User: The target is human Alsin (ALS2).

Target sequence: GYIASLHELATTERRFYSKLSDIKSQILRPLLSLENLGTTTTVQLLQEVASRFSKLCYLIGQHGASLSSFLHGVKEARSLVILKHSSLFLDSYTEYCTSITNFLVMGGFQLLAKPAIDFLNKNQELLQDLSEVNDENTQLMEILNTLFFLPIRRLHNYAKVLLKLATCFEVASPEYQKLQDSSSCYECLALHLGRK

Starting antibody Fv, numbered sequentially along each chain: VH: EVQLVESGAEVKKPGSSVKVSCKASGGTFSDYAISWVRQAPGQGPEWMGWIIPIFDTANYAPKFQGRVTITADDFAGTVYMELSSLRSEDTAMYYCARESYWGDYFDYWGKGTTVTVSS VL: QSVLTQPPSVSAAPGQKVTISCSGSSSNIGDNYVSWYQQLPGTAPKLLIYDNNKRPSGIPDRFSGSKSGTSATLGITGLQTGDEANYYCGTWDSSLSAGYVFGGGTKLTVL

A model of the two together, with the target as the first chain:
């Protein structure tokens, strides 16, 4: 029902935030602290990835923290940030995915300087745990790709949860329409970003 | 260019309240943490709390918990700080400041506004 | 008083170098990234250093930062008269209910 769907959103959002927070603190910040990362272009593209990643991490963390008001009945579903400010969330995901795509098209992690590659190799177990890749034979570059495209999977999850919430309202209601329209926006974006 | 502008200077009596506003322009405002920081004459800055307008959730420094209320108006692009039960020790310059997404630091500061508490 | 401790003042001649220290604890400087802010006379603070040692766009490389243990240091080389200001360190404090903390400030005089 309604409370169960909100609980799912809150629980999965906190879990996703924890994962992004760990990626930022244990991988991105230490990596970007290295003095020799690569060419100027490669470094600029990675810095853009890090900037957009940090915005997502921040927004998701705050979204997760805000959900207790909805679970306690203080706020109604129409006030959910992923509904009320959906364009902000969709834009933030798009900006991030554009940044990581641009980085990868230009050669990505393979063009980093040796100290950066050594850092990533040293942390391969952590990267594998964070990416949830089950195959122990998966190459480092594939692990990194899986890890940095996790946000696309989250968009699918938003779409699913919004549909579950919609089923708690009458089909003719304004709430149903907003939830279904928003779910469609998140799903459409997820499919668009997943194609490239 | 992000620009933050606080409302004008105020003179208040002890025991009263003051509400200071902060307007933002030249960038996104609603999805950033906006902090209030005060600075008494001759002293260092003192963080009071923050709000992220789209989440409508404020957090307060322990020293000000119970006396400060931070709110936001998305339509006006404005953040407010209300400080109650004013004392002479509350005389200070009050700033709004925007937190960076990357870390816990303030990349843009308003010009500040003076609140004077005197009989 | 201030959670973060800074010397009240430092001075040096134009062209010289100064350092400004900031001392804290494990819950603030030890566990968190340090920032530095410059406050010119009659103006609001301005971000000078973030992430312990990084400069925002527009800050010249004669400003530098470092962190060791529970202490942070701001370095300024090639001093100019326009560098006369108060300098504050700042960082998050991870203690329960603590929040963001600043140093008490260091007044730099260029003689």
């Amino acid at each position: 029902g309604y409370i169960a769907s909100l609980h799912e959103l809150a629980t999965t959002e906190r879990r996703f935030y924890s994962k992004l927070s760990d990626i930022k603190s244990q991988i991105l910040r230490p990596l970007l602290s290295l003095e020799n990362l690569g060419t100027t272009t490669t470094v600029q593209l990675l810095q853009e990835v890090a900037s957009r990643f940090s915005k997502l991490c921040y927004l998701i963390g705050q979204h997760g923290a805000s959900l207790s008001s909805f679970l306690h009945g203080v706020k109604e579903a129409r006030s959910l940030v992923i509904l009320k400010h959906s364009s902000l969330f969709l834009d933030s995901y798009t900006e991030y995915c554009t940044s990581i795509t641009n980085f990868l098209v230009m050669g990505g992690f393979q063009l980093l300087a040796k100290p950066a590659i050594d850092f990533l190799n040293k942390n391969q177990e952590l990267l594998q745990d964070l990416s949830e890749v089950n195959d122990e034979n998966t190459q480092l570059m594939e692990i990194l790709n899986t890890l940095f495209f996790l946000p696309i999977r989250r968009l699918h999850n938003y779409a699913k949860v919004l549909l579950k919430l919609a089923t708690c309202f009458e089909v003719a209601s304004p709430e149903y329409q907003k939830l279904q329209d928003s779910s469609s926006c998140y799903e459409c974006l997820a499919l668009h970003l997943g194609r490239k | 260019e992000v620009q933050l502008v606080e409302s004008g200077a105020e003179v208040k009596k002890p025991g009263s309240s003051v509400k200071v506003s902060c307007k933002a322009s030249g960038g996104t405002f609603s999805d950033y943490a906006i902090s209030w920081v005060r600075q008494a004459p001759g002293q260092g800055p003192e963080w009071m709390g923050w709000i992220i307008p789209i989440f409508d959730t404020a957090n307060y420094a322990p020293k000000f918990q119970g006396r400060v209320t931070i709110t936001a108006d998305d339509f006006a692009g404005t953040v407010y700080m209300e400080l109650s039960s004013l004392r002479s020790e509350d005389t200070a310059m009050y700033y709004c400041a925007r937190e960076s997404y990357w870390g816990d630091y303030f990349d843009y500061w308003g010009k500040g506004t003076t609140v004077t508490v005197s009989s | 008083q201030s959670v973060l401790t800074q010397p009240p003042s430092v001075s040096a001649a134009p062209g010289q170098k100064v350092t400004i220290s900031c001392s804290g604890s494990s819950s603030n400087i030890g566990d968190n990234y340090v920032s530095w802010y410059q406050q010119l006379p009659g103006t609001a603070p301005k971000l000078l250093i973030y992430d312990n040692n990084k400069r925002p766009s527009g800050i010249p490389d004669r400003f530098s930062g470092s962190k060791s243990g529970t202490s942070a240091t701001l370095g300024i080389t090639g001093l100019q008269t326009g560098d006369e200001a108060n300098y504050y360190c700042g960082t998050w404090d991870s203690s329960l209910s603590a929040g963001y903390v600043f140093g008490g400030g260091t007044k730099l005089t260029v003689l």

Expert: All structures here, and all verdicts on whether binding rises, falls or holds, are computed rather than measured.

User: What happens with heavy W50G/N59E?

Expert: Heavy W50 and N59 lie in CDR-H2, and neither keeps a contact with the target. The predicted effect is slightly negative, so the starting design remains the incumbent. The glycine and glutamate do not engage the target either, leaving the dip unexplained.

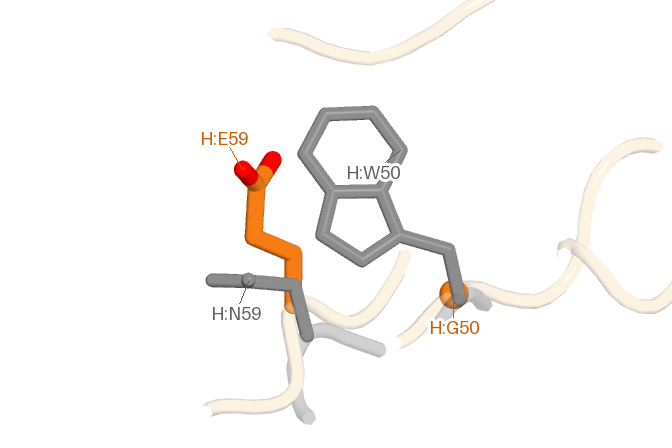
Heavy W50G/N59E, with old side chains gray and new ones orange; target residues, blue in close-ups, are too distant to appear. Only one of the repeated predictions is pictured each time, with dashes for its possible hydrogen bonds; the description keeps to bonds found in a majority of the models.

User: And heavy W50Y/N59E?

Expert: The same two noncontacting residues change, this time keeping an aromatic ring at heavy 50. The result is computed to be about neutral, and the incumbent stays. Neither new residue settles against the target, and heavy F55 loses its contact with target F89 at no evident net cost.

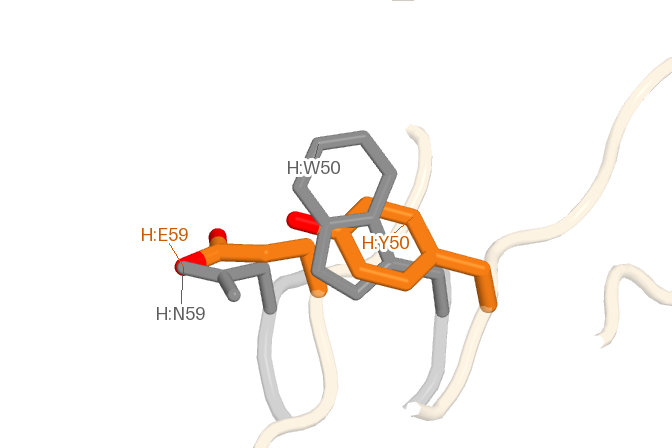
Heavy W50Y/N59E, with no target residue near enough to draw.

User: What about heavy W50G/N59K with light A98E?

Expert: Light A98, in CDR-L3, lacks a lasting target contact, like the two heavy residues. The predicted effect is slightly positive, and all three mutations pass into the new incumbent. None of the replacements holds on to the target, so the contacts neither explain the gain nor show which mutation supplies it.

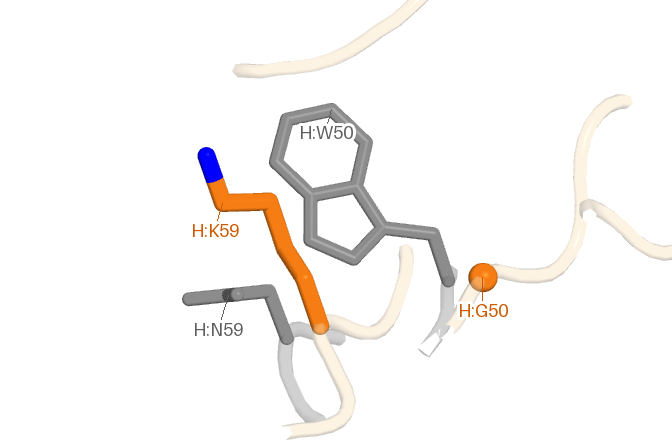
Heavy W50G/N59K, with no target residue within drawing range.

User: How does heavy Y101R/G103E fare?

Expert: Both sit in CDR-H3. Heavy Y101 makes a backbone hydrogen bond to target K24 and rests against target S54, K55 and Y58, while heavy G103 just grazes target K24 and R29. This candidate is computed to be strongly unfavorable and is dropped.

The model cannot place the antibody reliably, so no new contacts can be trusted. Arginine may be a poor substitute for a ring beside the positive target K55, and glutamate may crowd or reshape the loop where glycine fits. Either could be responsible.

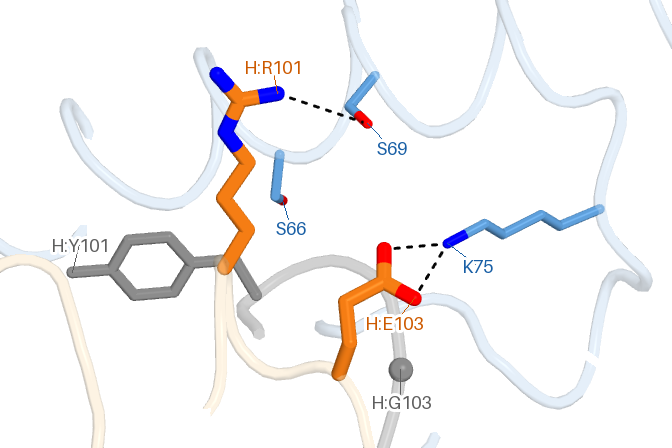
Heavy Y101R/G103E, with the old binder laid onto the new pose and target S66, S69 and K75 drawn.

User: What does light E98A/Y100W do?

Expert: Neither CDR-L3 residue touches the target consistently. The predicted effect is slightly negative, and the incumbent stands. The alanine and tryptophan gain no steady contact, while a salt bridge between heavy framework D74 and target K84 disappears. That indirect loss may contribute.

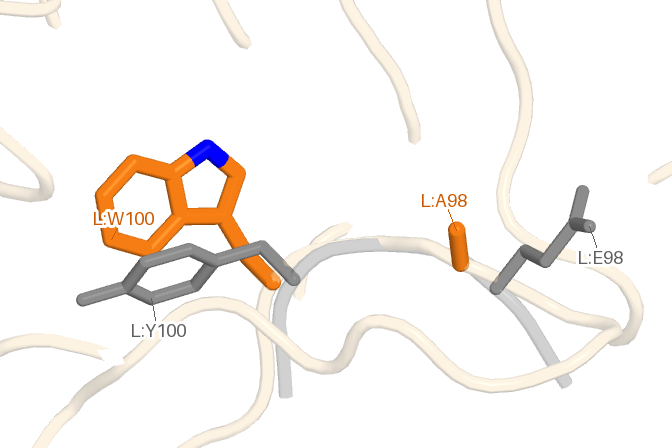
Light E98A/Y100W, with no target residue close enough to show.

User: And light K54R/E98A?

Expert: Light K54, in CDR-L2, hydrogen-bonds to the backbone of target L32 and leans on target S33; light E98 has no regular target partner. The pair is computed to be favorable and becomes the incumbent, returning light 98 to its original alanine.

Light R54 now lies against target L32, while light A98 stays uninvolved. Heavy Y101 trades packing against target S54 for a backbone hydrogen bond to it, and heavy W102 picks up packing on that serine. Arginine's longer, flat-ended side chain may cover the leucine better and help seat CDR-H3, though this candidate does not separate the two mutations.

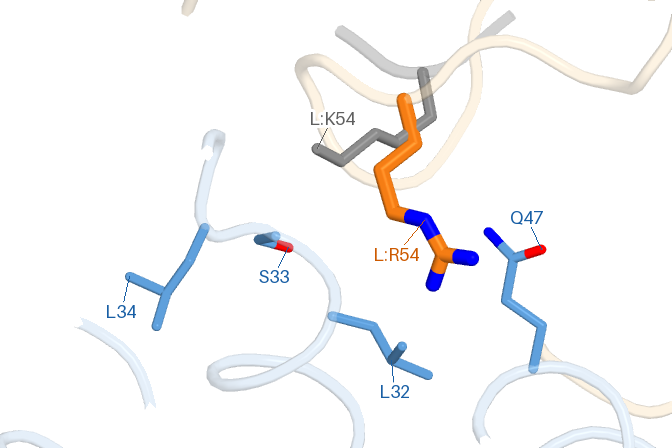
Light K54R beside target L32, S33, L34 and Q47.

User: What comes of heavy K59R with light R54K?

Expert: Heavy K59 has no stable target contact, and light R54 rests on target L32. The predicted effect is negative, so neither mutation is kept. Heavy R59 finds no partner, and light K54 recovers its hydrogen bond to the target L32 backbone and its contact with target S33. Those may be worth less than arginine's packing, although heavy K59R could share the blame.

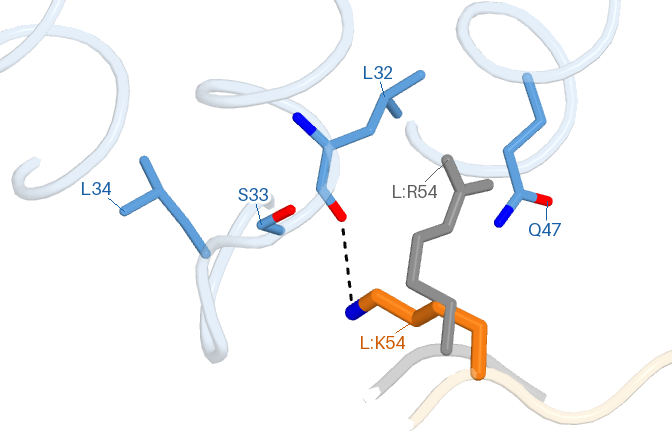
Light R54K with target L32, S33, L34 and Q47.

User: Suppose light R54K comes with heavy G50R?

Expert: Light R54 again starts against target L32, and heavy G50 has no sustained contact. The computed effect is probably unfavorable, and the incumbent holds. Heavy R50 only brushes target Y58 and Q62, and light K54 scarcely reaches target S33. Heavy Y101 goes back from hydrogen bonding to packing at target S54. Such faint new contacts may not repay what is lost.

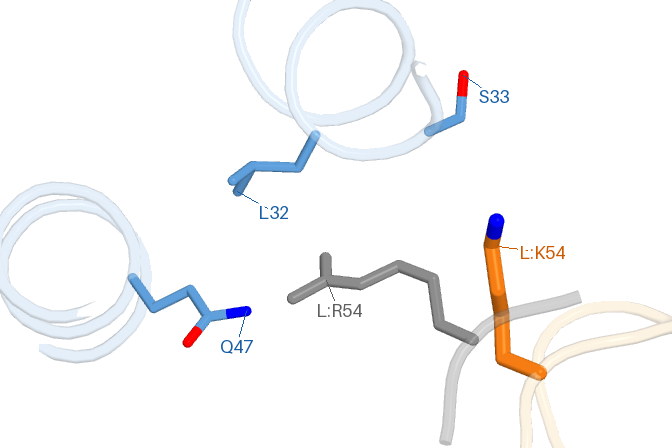
Light R54K near target L32, S33 and Q47.

User: How about heavy I54L with light R54K?

Expert: Heavy I54, in CDR-H2, sits against target H85, and light R54 against target L32. This combination is computed to be unfavorable and is set aside. Heavy L54 spreads across target V81, H85 and L88, while light K54 bonds to the target L32 backbone and touches target S33. Leucine looks chemically suited to that largely nonpolar patch, so the cost may come from losing the arginine, but leucine's own effect is unknown.

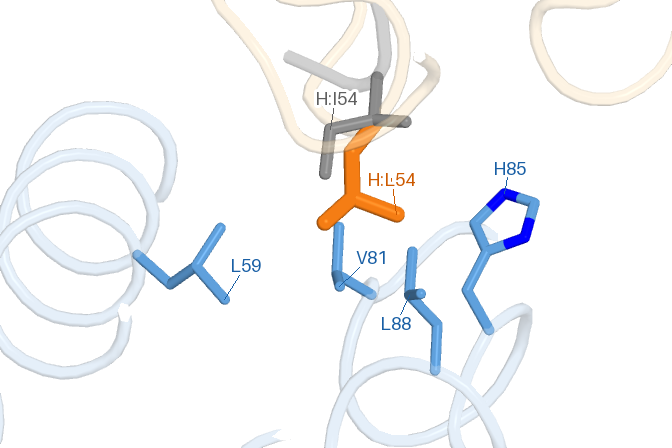
Heavy I54L among target L59, V81, H85 and L88.

User: What is predicted for heavy D56G/T57E?

Expert: In CDR-H2, heavy D56 has no persistent contact and heavy T57 just skims target Q62. The predicted effect is negative, leaving the incumbent in place.

Heavy E57 gains a hydrogen bond to target S69 and a salt bridge with target K75. Heavy I54 adds target V81 and L88, and heavy F55 adds target F89. However, heavy D31 leaves target L88, heavy Y101 loses its backbone bond to target S54, and light R54 comes off target L32. Gains around CDR-H2 may come at the expense of fit elsewhere, or glycine may loosen the loop.

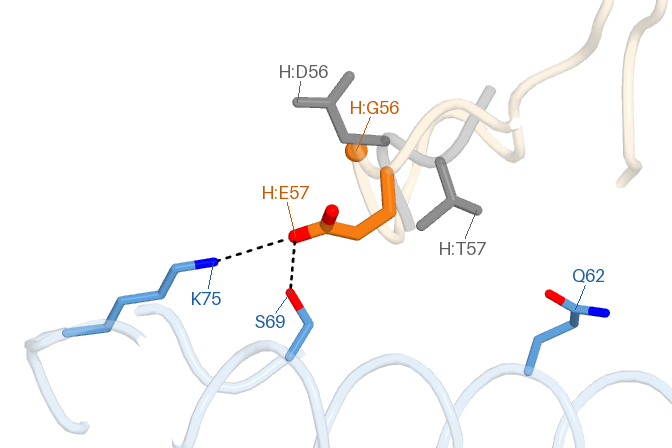
Heavy D56G/T57E with target Q62, S69 and K75.

User: And heavy K59N with light R54K?

Expert: Heavy K59 holds no target residue, whereas light R54 covers target L32. Restoring both starting residues is computed to be unfavorable, so the incumbent is retained. Heavy N59 makes no steady contact, and light K54 hydrogen-bonds to the target L32 backbone. Lysine's showing alongside different partner mutations suggests that arginine suits light 54 better, though that mutation never appears alone.

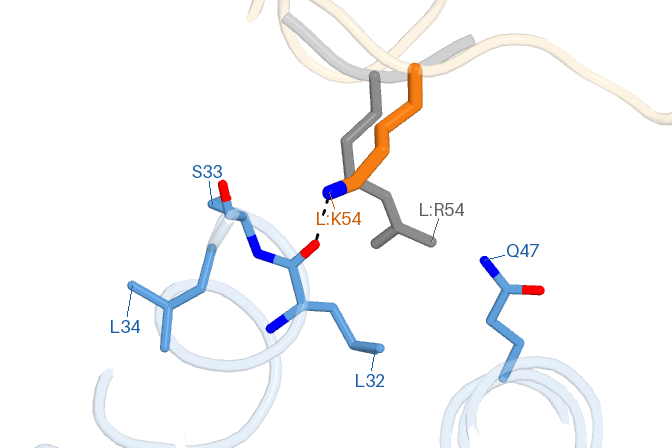
Light R54K alongside target L32, S33, L34 and Q47.

User: What follows from heavy D31E/T57S?

Expert: Heavy D31, in CDR-H1, forms a salt bridge with target K55 and touches target L88; heavy T57 grazes target Q62. The predicted effect is positive, making this candidate the incumbent. Heavy E31 and S57 keep the same partners, so the contacts do not account for the gain. Glutamate's extra methylene might let it reach the lysine more comfortably, but the smaller serine could matter too.

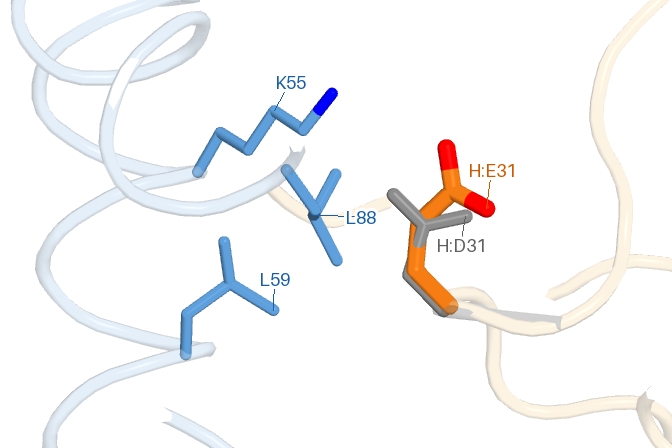
Heavy D31E with target K55, L59 and L88.

User: What about heavy S30R with light N32K/N53K?

Expert: Heavy S30 in CDR-H1 and light N32 in CDR-L1 lack steady contacts, and light N53 in CDR-L2 only brushes target S33. Predicted binding is essentially unchanged, and the mutations are not adopted.

Heavy R30 hydrogen-bonds to target H85, while the lysines add no contacts. Heavy F55 reaches target F89, and target S54 gains packing from heavy Y101 and a backbone bond from heavy W102, but heavy F75 leaves target K84. These changes may roughly cancel, and an exposed hydrogen bond often adds little because water competes for it.

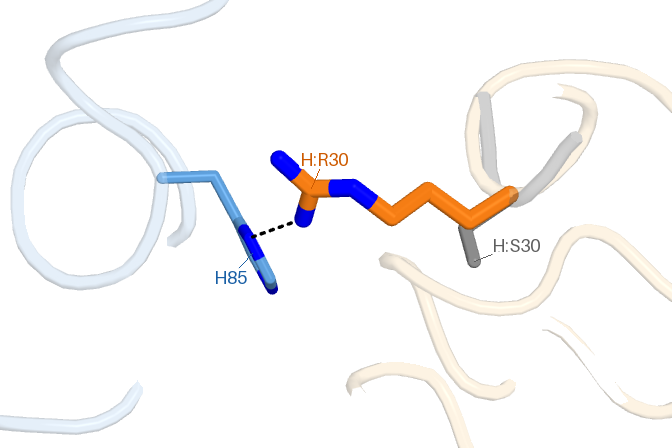
Heavy S30R and target H85.

User: How does heavy W102Q with light D51E turn out?

Expert: Heavy W102, in CDR-H3, makes a backbone hydrogen bond to target K24 and nestles among target K24, L28, R29, L32, A50 and S54. Light D51, in CDR-L2, forms a salt bridge with target R29. The predicted effect is strongly negative, and the incumbent stays.

No dependable bound arrangement emerges. Glutamine, smaller and polar, probably cannot replace the broad indole ring between these helical surfaces, though lengthening light 51 could also disturb its salt bridge.

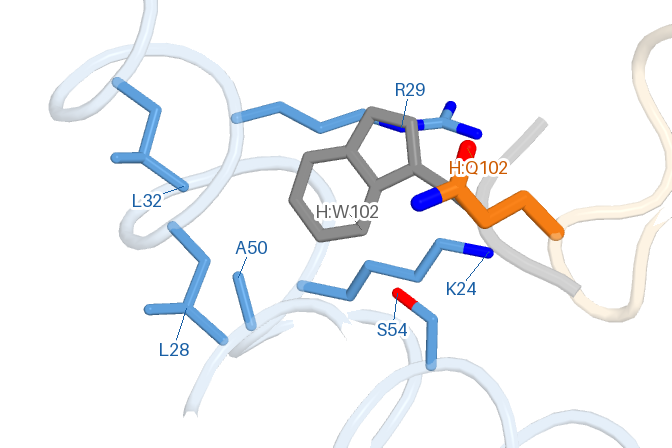
Heavy W102Q with target K24, L28, R29, L32, A50 and S54.

User: Which design is best overall, and what does this target want from a binder?

Expert: The best carries heavy D31E/W50G/T57S/N59K and light K54R. It is computed to be far more favorable than the start, with moderate confidence in the modelled interface.

Final sequence: VH: EVQLVESGAEVKKPGSSVKVSCKASGGTFSEYAISWVRQAPGQGPEWMGGIIPIFDSAKYAPKFQGRVTITADDFAGTVYMELSSLRSEDTAMYYCARESYWGDYFDYWGKGTTVTVSS VL: QSVLTQPPSVSAAPGQKVTISCSGSSSNIGDNYVSWYQQLPGTAPKLLIYDNNRRPSGIPDRFSGSKSGTSATLGITGLQTGDEANYYCGTWDSSLSAGYVFGGGTKLTVL

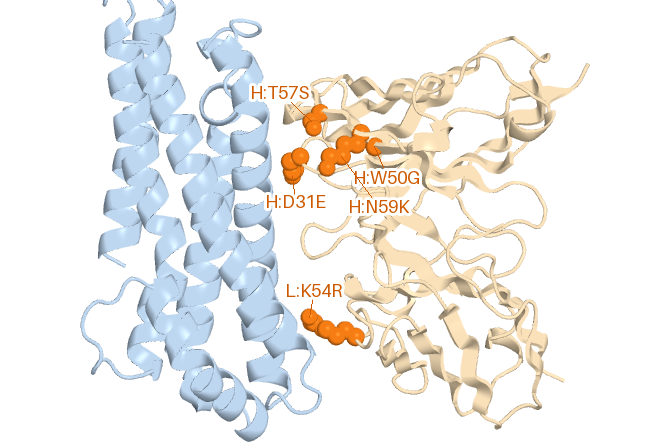
The whole final complex, with the target pale blue, the binder pale orange and side chains that differ from the start as orange spheres.

The predictions favor large aromatics in CDR-H3: heavy W102 against the patch around target L28, L32 and A50, and heavy Y101 against target K55 and Y58, both with backbone bonds to target K24. Nonpolar CDR-H2 residues extend the interface, with heavy I52 on target Y58 and Q62, heavy I54 on target H85, and heavy F55 on target L59, Q62, H63 and V81. In the framework, heavy D74 hydrogen-bonds to target H85 and heavy F75 rests on target K84.

Around that core, the favored design pairs acids with the target's basic residues: heavy E31 with target K55, and light D51 with target R29, which light Y33 also touches. Arginine appears preferable to lysine at light 54, beside target L32. Heavy G50, S57 and K59 are retained with little or no direct contact, so their roles are uncertain.

The predictions argue most against candidates that trade either heavy Y101 or W102 for a polar or charged side chain, although each such swap comes with a second mutation. They also discourage adding peripheral salt bridges or hydrogen bonds when established contacts give way in exchange.